# Designing an Antibody Fv Against a Clostridial BRCT Domain

The target was a BRCT domain-containing protein from Clostridium sardiniense. BRCT domains are best known as protein-protein interaction modules. The site posed a mixed chemical problem: a greasy, aromatic patch lay beside a rim crowded with both positive and negative charges. A binder had to bury the first without mismatching the second.

Everything here was computed, not measured: the structures were models, and each verdict on binding came from a score predicted for the interface. Whether any of these designs binds in reality is unknown.

Target sequence: MENNICKNIFDGKVIVFTGTMRESISKMREIAVNYGAKTPKAVSTRTNLVVVGKNPGKKLTKARELRIDVISEDEFWEKLSL

Starting Fv, heavy then light chain: VH: QVQLQQSGPELVRPGASVKMSCKASGYRLRVVLMHWVKQRPGQALEWIGMIIFVSGTTTLNQKFRGKATLNVDKSSNTAYMQLSSLTSEDSAVYYCARLLLRRAYWGQGTTLTVSS VL: DIQMTQSPASLSASVGETVTITCRASENIYDYLTWYQQKQGKSPQLLVYNADNLAEGVPSRFSGSGSGTQFSLKINSLQPEDFGGYFCQHDKGFSWTFGGGTKLEVK

Here is the predicted structure of the unmutated complex.
């Protein structure tokens, strides 16, 4: 019986990644999906969270317009621990 | 507090393989990824690669393809690195490391000596 | 692949002097540059993150500067404990590259 309660830290979350990051965005998405997220490329009204690196461009602007929560790359890692 | 504890020193013969470990410990710790680094005596650090714990996905420095293999055990928060076909060029200290914004975590290093 | 060129490779200085070590990246790495101190036989210790931010507990005589492709570590008024190894690292993307290192020795 698998009891991975922490495995679902992002369950029900739709997360968009944008900008230049220390880790590649494709790996960031892979990690988020493995912890329960959906990671579409575009920001929409379904988006719960936008994770931004350097020079995030229009995706950040759209997130602000839609009043979607925005966190930094470093804050994303803090949610996951190490 | 978070600590990276590496396995002890290894003395091996050329042509053999060796497997070393890096265990992360800390309160309620979820380990997401780990980097591995090589340092020969008196020389600069070389990045070997990284592994994502949840998926086992690796990215290796081209120089170490065919030399290093990275694995993880998610349940014990332990990363492993195997080095194959050992030569004297593989004699070095090997570190596991994790760099976050304001913090860097480095293991104490595992010394590998390849001696005939 | 991003190359990091660090200079000088070695440096002799006296206690009380000010020294500067430089790193150059082969392409724009923004501020994704880290400086470490490494004493012989020890693991690296973080000095500066994101090019110009001192890590906790690092004396204010250390300072980092630069962005893009040119970066410097400055040590004002050298103390005896400052002699040892120093190196930079970029962490842009999913790979790391280290500078060649600088050995700071007492004159």
């Amino acid at each position: 019986m698998e009891n991975n309660i922490c495995k679902n830290i992002f369950d029900g979350k739709v997360i968009v990644f944008t900008g230049t990051m220390r880790e590649s965005i494709s790996k960031m998405r892979e990690i988020a999906v493995n912890y329960g997220a959906k990671t579409p490329k575009a920001v929409s009204t379904r988006t719960n969270l936008v994770v931004v690196g350097k020079n995030p461009g229009k995706k950040l602007t759209k997130a602000r317009e839609l009043r979607i929560d925005v966190i930094s790359e470093d804050e994303f890692w803090e949610k996951l621990s190490l | 507090q978070v600590q990276l504890q590496q396995s002890g020193p290894e003395l091996v013969r050329p042509g053999a393989s060796v497997k070393m470990s890096c265990k992360a410990s800390g309160y309620r710790l979820r380990v997401v990824l780990m980097h591995w680094v090589k340092q020969r005596p008196g020389q600069a650090l070389e990045w070997i690669g990284m592994i994502i714990f949840v998926s086992g996905t690796t990215t290796l420095n081209q120089k170490f393809r065919g030399k290093a293999t990275l694995n993880v055990d998610k349940s014990s928060n332990t990363a492993y690195m195997q080095l194959s076909s050992l030569t004297s060029e593989d004699s070095a200290v090997y570190y596991c490391a994790r760099l976050l914004l304001r913090r860097a975590y480095w293991g104490q290093g595992t010394t590998l000596t390849v001696s005939s | 692949d991003i190359q990091m060129t660090q200079s000088p490779a070695s440096l002799s200085a006296s206690v009380g002097e000010t020294v500067t070590i430089t790193c150059r990246a082969s392409e724009n790495i923004y501020d994704y540059l880290t400086w470490y101190q490494q004493k012989q036989g020890k693991s690296p210790q973080l000095l500066v993150y994101n090019a110009d931010n001192l890590a906790e507990g690092v004396p204010s005589r250390f300072s980092g500067s630069g962005s893009g492709t040119q970066f410097s570590l400055k040590i004002n008024s050298l103390q005896p404990e400052d002699f040892g190894g120093y190196f930079c690292q970029h962490d842009k993307g999913f790979s790391w590259t280290f500078g060649g290192g600088t050995k700071l020795e007492v004159k």

Binder residues carry the prefix H: or L:, and residues without a prefix belong to the target. Numbering runs sequentially along each chain and is not an antibody numbering scheme.

The greasy part of the site comprised Ile31, Trp77, Leu80 and Leu82, with Tyr35 nearby. In the starting model the heavy chain covered most of it, using H:Val32, H:Leu33 and H:Ile52. The charged rim included Arg22, Glu23, Lys27, Lys54, Glu73 and Asp74. The light chain met much of it, with L:Asp31 paired to Lys54 and L:Asp91 paired to Arg22. Each mutant below was built on the working design, meaning the best predicted so far.

## H:p.Leu101Pro

Flagging H:p.Leu101Pro: probably tighter than the working design, by prediction. The change was carried forward. H:Leu101 sat in CDR-H3 and packed on Asp74, an acidic residue that offers a greasy side chain little. H:Pro101 kept that contact and added Trp77. Proline's compact, nonpolar ring suits an aromatic surface, which may explain the gain. Elsewhere, L:Tyr32 gained a hydrogen bond to Glu73 and L:Asn50 one to Asp74, while H:Ser55 and H:Thr57 lost contacts with Glu30.

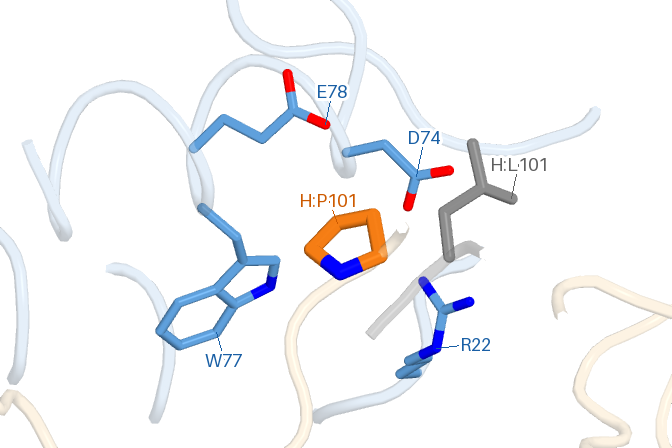
Close-up of H:p.Leu101Pro, with the old side chain in gray, the new one in orange and target residues Arg22, Asp74, Trp77 and Glu78 in blue. Throughout, dashed lines are the polar contacts of just the one model drawn; the text counts only contacts that most of the models share.

## L:p.Gly93Asn

The L:p.Gly93Asn mutant was expected to bind the target about as well as the working design, so the glycine stayed. L:Gly93, in CDR-L3, met Arg22 through paired backbone hydrogen bonds, and L:Asn93 kept them. The new side chain made no notable contact of its own, which fits a neutral prediction. The hydrogen bonds from L:Tyr32 to Glu73 and from L:Asn50 to Asp74 disappeared from the model, apparently at little cost.

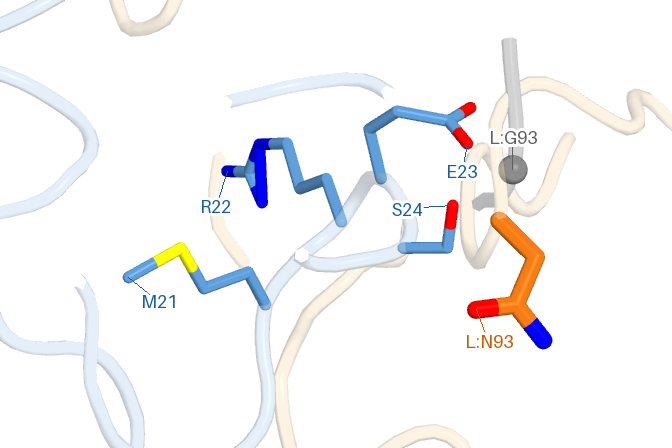
Close-up of L:p.Gly93Asn with target residues Met21, Arg22, Glu23 and Ser24.

## L:p.Tyr32Arg

The L:p.Tyr32Arg mutant was predicted to be less able to bind the target than the working design, and the change was dropped. In CDR-L1, L:Tyr32 packed on Met21, Arg22 and Lys54 and hydrogen-bonded to Glu73. L:Arg32 held the same packing, formed a salt bridge with Glu73 and reached the backbone of Thr20. It also brought a positive charge close to Arg22, and this repulsion may have outweighed the new salt bridge. The backbone pairing between L:Gly93 and Arg22 was lost as well.

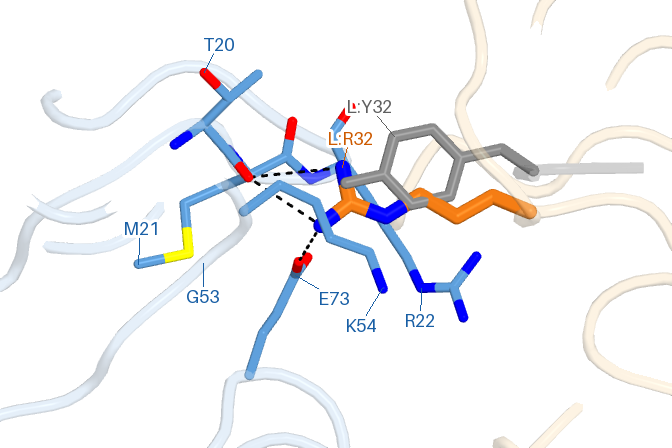
Close-up of L:p.Tyr32Arg with target residues Thr20, Met21, Arg22, Gly53, Lys54 and Glu73.

## H:p.Thr57Ile

Substitution H:p.Thr57Ile; predicted standing against the working design: underperforms it. The threonine was kept. H:Thr57, in CDR-H2, hydrogen-bonded to Glu30. H:Ile57 only grazed that residue. An isoleucine side chain cannot hydrogen-bond, so it probably left the acidic partner unsatisfied. The L:Tyr32 and L:Asn50 hydrogen bonds to Glu73 and Asp74 were also missing from this model.

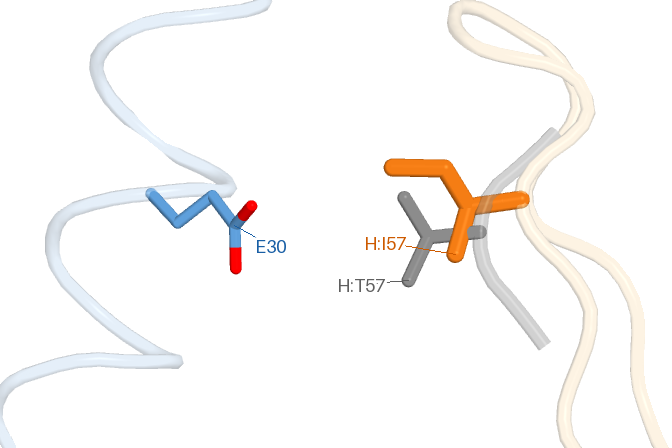
Close-up of H:p.Thr57Ile with target residue Glu30.

## H:p.Val32Gly with L:p.Tyr30Trp

Taken together, H:p.Val32Gly and L:p.Tyr30Trp appeared to disfavor binding in the prediction, and neither was kept. H:Val32, in CDR-H1, packed on Tyr35 and Leu80. H:Gly32 had no side chain to do so and offered only a backbone hydrogen bond to Tyr35. On the light chain, L:Trp30 packed on Thr20 and Lys54 just as L:Tyr30 had. Nearby, H:Arg30 lost its hydrogen bond to the backbone of Cys6 and its packing on Tyr35. The lost valine side chain is a plausible cause, but the pair was tried only together, so the blame cannot be assigned.

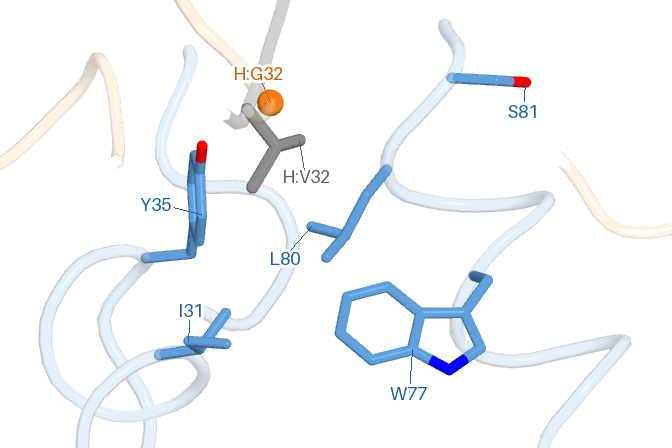
Close-up of H:p.Val32Gly with target residues Ile31, Tyr35, Trp77, Leu80 and Ser81.

## H:p.Ile52Thr

Flagging H:p.Ile52Thr: probably looser than the working design, by prediction. The isoleucine remained. H:Ile52, in CDR-H2, packed on Ile31, a match of one greasy side chain with another. H:Thr52 lost that contact and came only marginally near Glu30. Threonine is smaller and more polar, so it was probably a poorer partner for this surface. The hydrogen bond from H:Arg30 to the backbone of Cys6 also went.

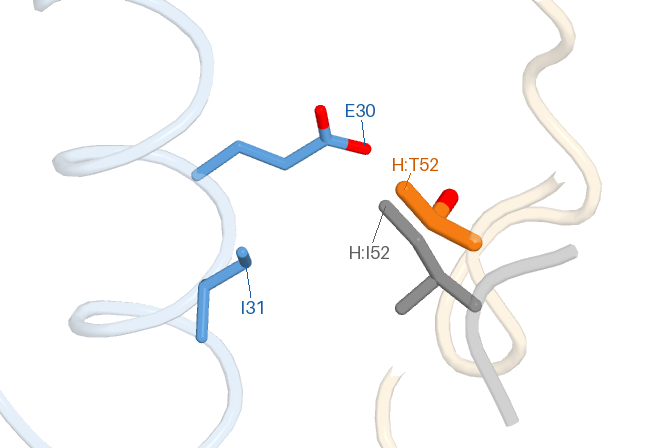
Close-up of H:p.Ile52Thr with target residues Glu30 and Ile31.

## L:p.Asp91Glu

The L:p.Asp91Glu mutant was expected to bind the target more tightly than the working design, and the change was carried forward. L:Asp91, in CDR-L3, formed a salt bridge with Arg22. L:Glu91, one carbon longer, packed on Glu23 instead, with its negative charge close to that residue's own. The model also lost the L:Tyr32 hydrogen bond to Glu73 and the packing of L:Phe94 on Ile31. These contacts do not explain the predicted gain; on paper they look like a step backward.

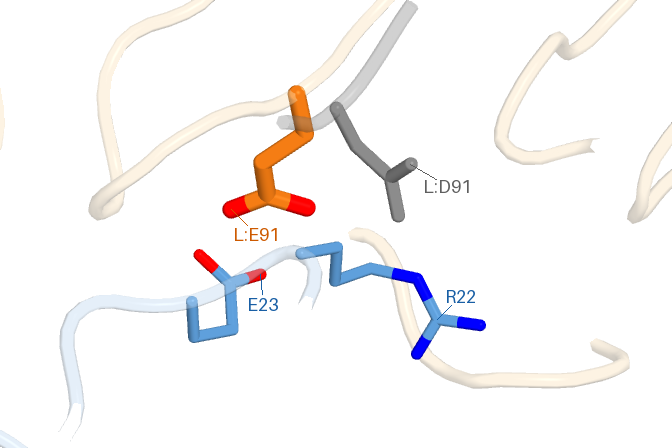
Close-up of L:p.Asp91Glu with target residues Arg22 and Glu23.

## H:p.Leu29Phe with L:p.Gly93Asp

The mutant carrying H:p.Leu29Phe and L:p.Gly93Asp was predicted to be better able to bind the target than the working design, and both changes were carried forward. H:Leu29, in CDR-H1, packed on Leu82; the larger H:Phe29 covered Ser81 too. L:Asp93 kept the backbone pairing with Arg22 and added a salt bridge with Lys27 and hydrogen bonds to Ser24, though its charge sat close to Glu23. H:Arg30 also gained backbone pairing with Ser81. Added greasy surface and a new charge pair could each have helped, but this result cannot divide the credit.

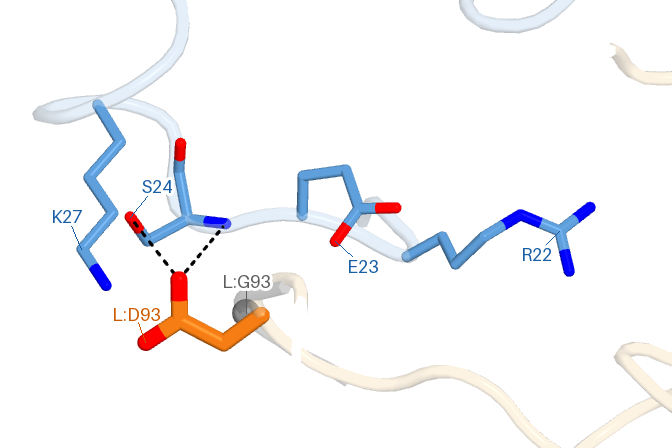
Close-up of L:p.Gly93Asp with target residues Arg22, Glu23, Ser24 and Lys27.

## L:p.Tyr32Trp

Substitution L:p.Tyr32Trp; predicted standing against the working design: underperforms it. Tyrosine was retained. L:Tyr32 packed on Met21, Arg22 and Lys54, and L:Trp32 covered all three plus Thr20. Yet L:Glu91 lost its packing on Glu23, and L:Asp93 lost a hydrogen bond to the Ser24 side chain. The bulkier ring may have disturbed its neighbors, so more local contact did not mean a better predicted interface.

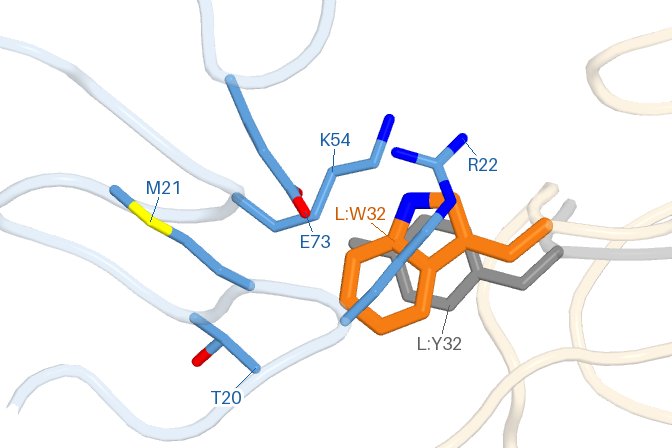
Close-up of L:p.Tyr32Trp with target residues Thr20, Met21, Arg22, Lys54 and Glu73.

## H:p.Leu33Asn with L:p.Lys92Asn

Taken together, H:p.Leu33Asn and L:p.Lys92Asn appeared to disfavor binding strongly in the prediction, and both were dropped. H:Leu33, in CDR-H1, packed on Trp77, while L:Lys92, in CDR-L3, made only slight contact with Arg22 and Glu23. The mutant's placement on the target could not be modelled reliably, so there are no new contacts to interpret. Polar asparagine is a poor substitute for leucine against tryptophan, which may have contributed, but the two changes were not separated here.

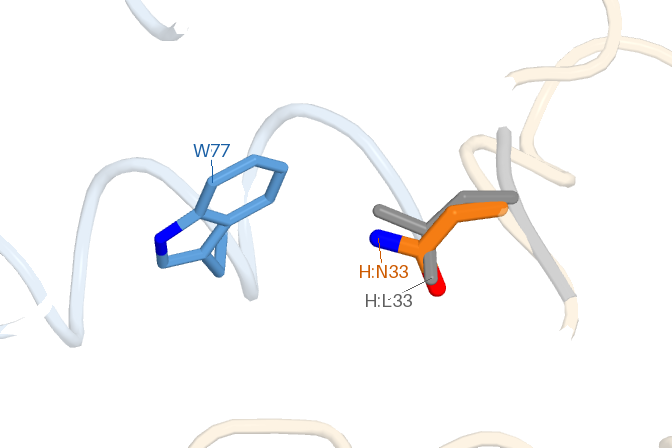
Close-up of H:p.Leu33Asn, with the mutant laid onto the earlier design's pose, and target residue Trp77.

## L:p.Asp93Asn

Flagging L:p.Asp93Asn: probably indistinguishable from the working design, by prediction. Aspartate stayed in place. L:Asn93 kept the backbone pairing with Arg22, the backbone hydrogen bond to Glu23 and the side-chain hydrogen bond to the Ser24 backbone. It lost the salt bridge with Lys27, but also the unfavorable closeness of like charges at Glu23. Those two effects may have roughly cancelled.

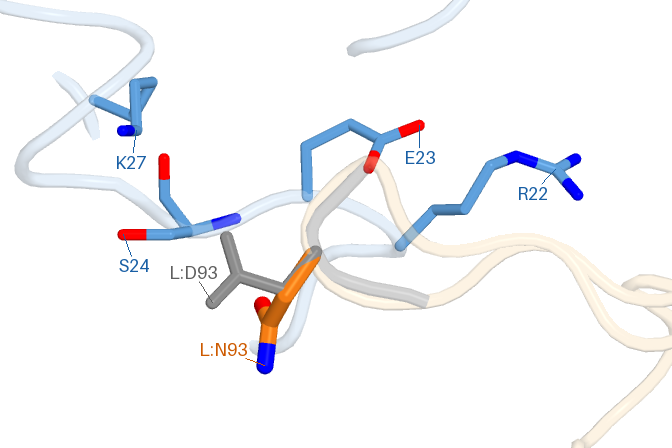
Close-up of L:p.Asp93Asn with target residues Arg22, Glu23, Ser24 and Lys27.

## H:p.Val32Thr

The H:p.Val32Thr mutant was expected to bind the target less tightly than the working design, and valine was kept. H:Thr32 still packed on Tyr35 and Leu80 and added a backbone hydrogen bond to Tyr35. The losses lay nearby: H:Phe29 came off Leu82, and H:Arg30 lost both its packing on Tyr35 and its hydrogen bond to the Cys6 backbone. Threonine is close to valine in size but more polar, so the greasy setting probably suited it less.

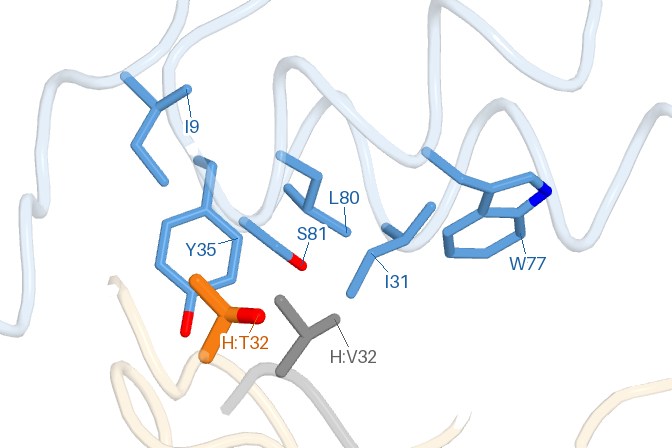
Close-up of H:p.Val32Thr with target residues Ile9, Ile31, Tyr35, Trp77, Leu80 and Ser81.

## H:p.Arg30Asn with L:p.Asp93Asn

The mutant carrying H:p.Arg30Asn and L:p.Asp93Asn was predicted to be just as able to bind the target as the working design, and neither change was adopted. H:Arg30, in CDR-H1, packed on Ile5, Ile9, Tyr35 and Ser81 and hydrogen-bonded to the backbones of Cys6 and Leu80. The shorter H:Asn30 gave up Ile5 and Cys6 but kept the rest, including the backbone pairing with Ser81. L:Asn93 behaved as it had alone, where it was also predicted neutral. The retained contacts may therefore be the ones that matter at H:30, though that remains tentative.

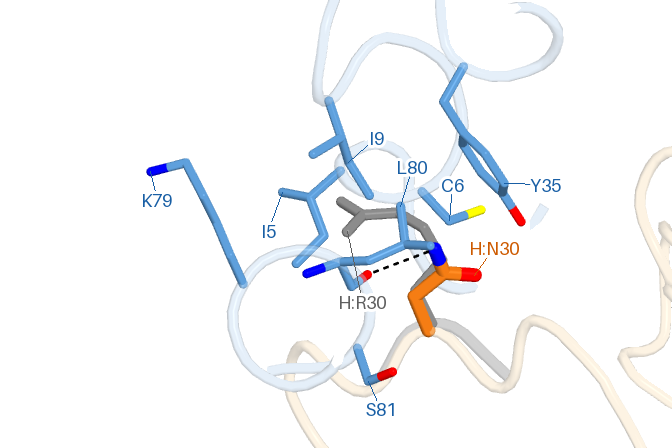
Close-up of H:p.Arg30Asn with target residues Ile5, Cys6, Ile9, Tyr35, Lys79, Leu80 and Ser81.

## H:p.Ser55Ala

Substitution H:p.Ser55Ala; predicted standing against the working design: matches it. The serine stayed. H:Ser55, in CDR-H2, made only marginal contact with Asn34, and H:Ala55 did the same. With so little at stake on either side of the change, a neutral prediction is unsurprising.

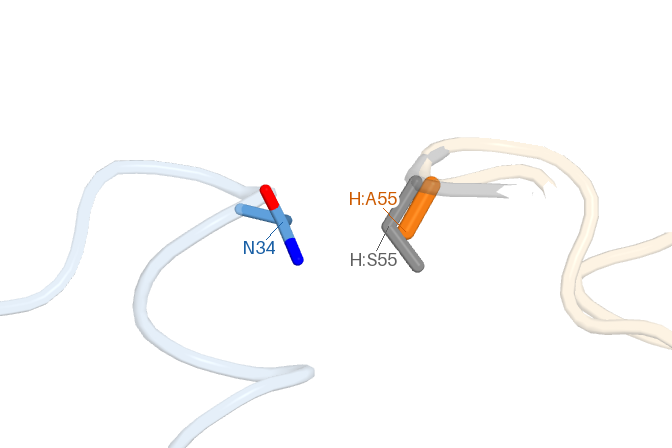
Close-up of H:p.Ser55Ala with target residue Asn34.

## L:p.Phe94Glu

Taken on its own, L:p.Phe94Glu appeared to disfavor binding strongly in the prediction, and phenylalanine was retained. L:Phe94, in CDR-L3, packed on Glu23, Lys27, Ile31 and Trp77. L:Glu94 gained a salt bridge with Lys27 and a hydrogen bond to Ser24, but gave up Ile31 and Trp77. A charged side chain probably could not replace an aromatic ring against that greasy pair.

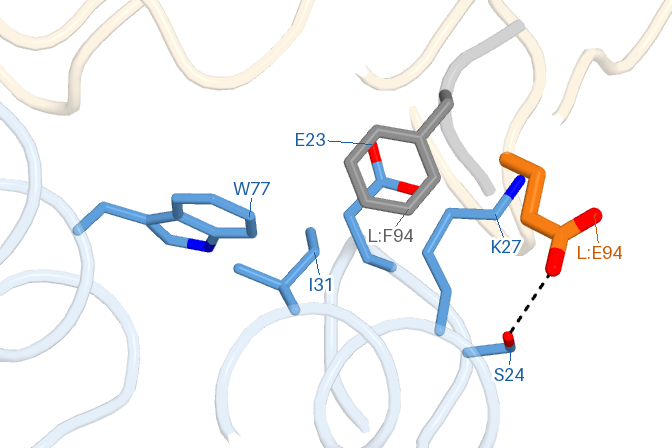
Close-up of L:p.Phe94Glu with target residues Glu23, Ser24, Lys27, Ile31 and Trp77.

## L:p.Lys92Glu

Flagging L:p.Lys92Glu: probably much looser than the working design, by prediction. The lysine was kept. L:Lys92 had only slight contact with Arg22 and Glu23, and the mutant again gave no trustworthy placement on the target. Such sparse contacts do not account for so large a predicted loss. Losing a positive charge near Glu23 may have contributed.

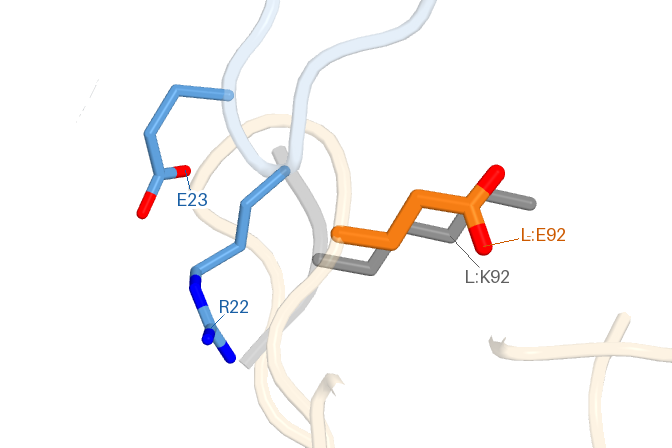
Close-up of L:p.Lys92Glu with target residues Arg22 and Glu23.

## L:p.Phe94Tyr

The L:p.Phe94Tyr mutant was expected to bind the target less tightly than the working design, and the change was not adopted. L:Tyr94 kept the backbone hydrogen bond to Glu23 and the packing on Glu23, Lys27 and Trp77, but lost Ile31. On the heavy chain, H:Arg30 lost its backbone pairing with Ser81, and H:Arg98 its hydrogen bond to the same residue. The added hydroxyl made the ring more polar, which may have suited the greasy pocket less well.

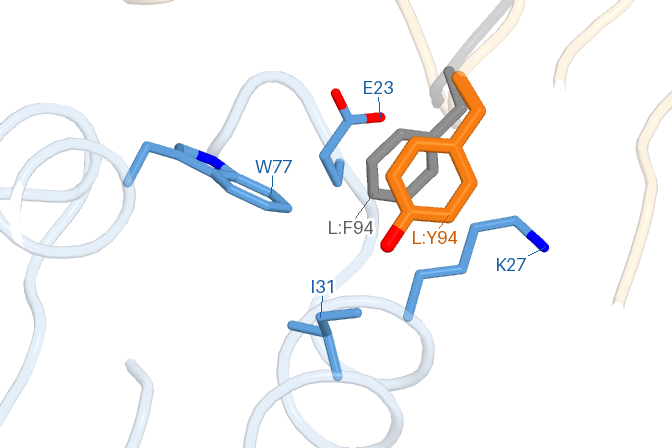
Close-up of L:p.Phe94Tyr with target residues Glu23, Lys27, Ile31 and Trp77.

## The best design

The overall best was the mutant that introduced H:p.Leu29Phe and L:p.Gly93Asp on top of H:p.Leu101Pro and L:p.Asp91Glu. With all four changes, it was predicted to bind far better than the starting Fv.

Final Fv, heavy then light chain: VH: QVQLQQSGPELVRPGASVKMSCKASGYRFRVVLMHWVKQRPGQALEWIGMIIFVSGTTTLNQKFRGKATLNVDKSSNTAYMQLSSLTSEDSAVYYCARLLPRRAYWGQGTTLTVSS VL: DIQMTQSPASLSASVGETVTITCRASENIYDYLTWYQQKQGKSPQLLVYNADNLAEGVPSRFSGSGSGTQFSLKINSLQPEDFGGYFCQHEKDFSWTFGGGTKLEVK

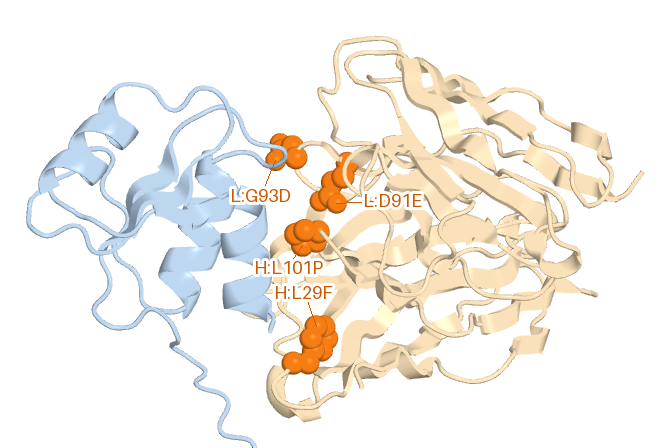
The whole final complex, with the target in pale blue, the binder in pale orange and the side chains that differ from the start as orange spheres.

## What this target wants from a binder

The predictions favor a greasy core first. L:94 called for phenylalanine: tyrosine was predicted worse and glutamate far worse, even with a new salt bridge. H:32 favored valine over threonine, and the glycine result agreed, though it came with a second change. H:52 favored isoleucine over threonine. H:33 probably wants to stay leucine against Trp77, but its only test was paired with a change at L:92. Proline at H:101 was favored beside Trp77, and phenylalanine at H:29 arrived in a successful pair, so its own share is unknown.

At the rim, charge needed care. L:32 favored tyrosine: arginine brought a positive charge near Arg22, and tryptophan added contact without predicted benefit. H:57 favored a side chain able to hydrogen-bond with Glu30. L:92 favored lysine, for reasons the contacts leave mostly open, and L:91 favored glutamate over aspartate, also without a clear explanation.

Other positions were tolerant. At L:93, asparagine was predicted to match both glycine and aspartate in the backgrounds tested, so the backbone pairing with Arg22 may count for more than the side chain. Alanine matched serine at H:55, and asparagine at H:30 seemed acceptable when paired with a neutral change.

Overall, the predictions advise against putting polar or charged groups into the patch around Ile31 and Trp77, and against trading greasy contact there for a single salt bridge. They also advise against judging a change by its contact list alone, since some of the clearest predicted shifts were ones the contacts could not explain.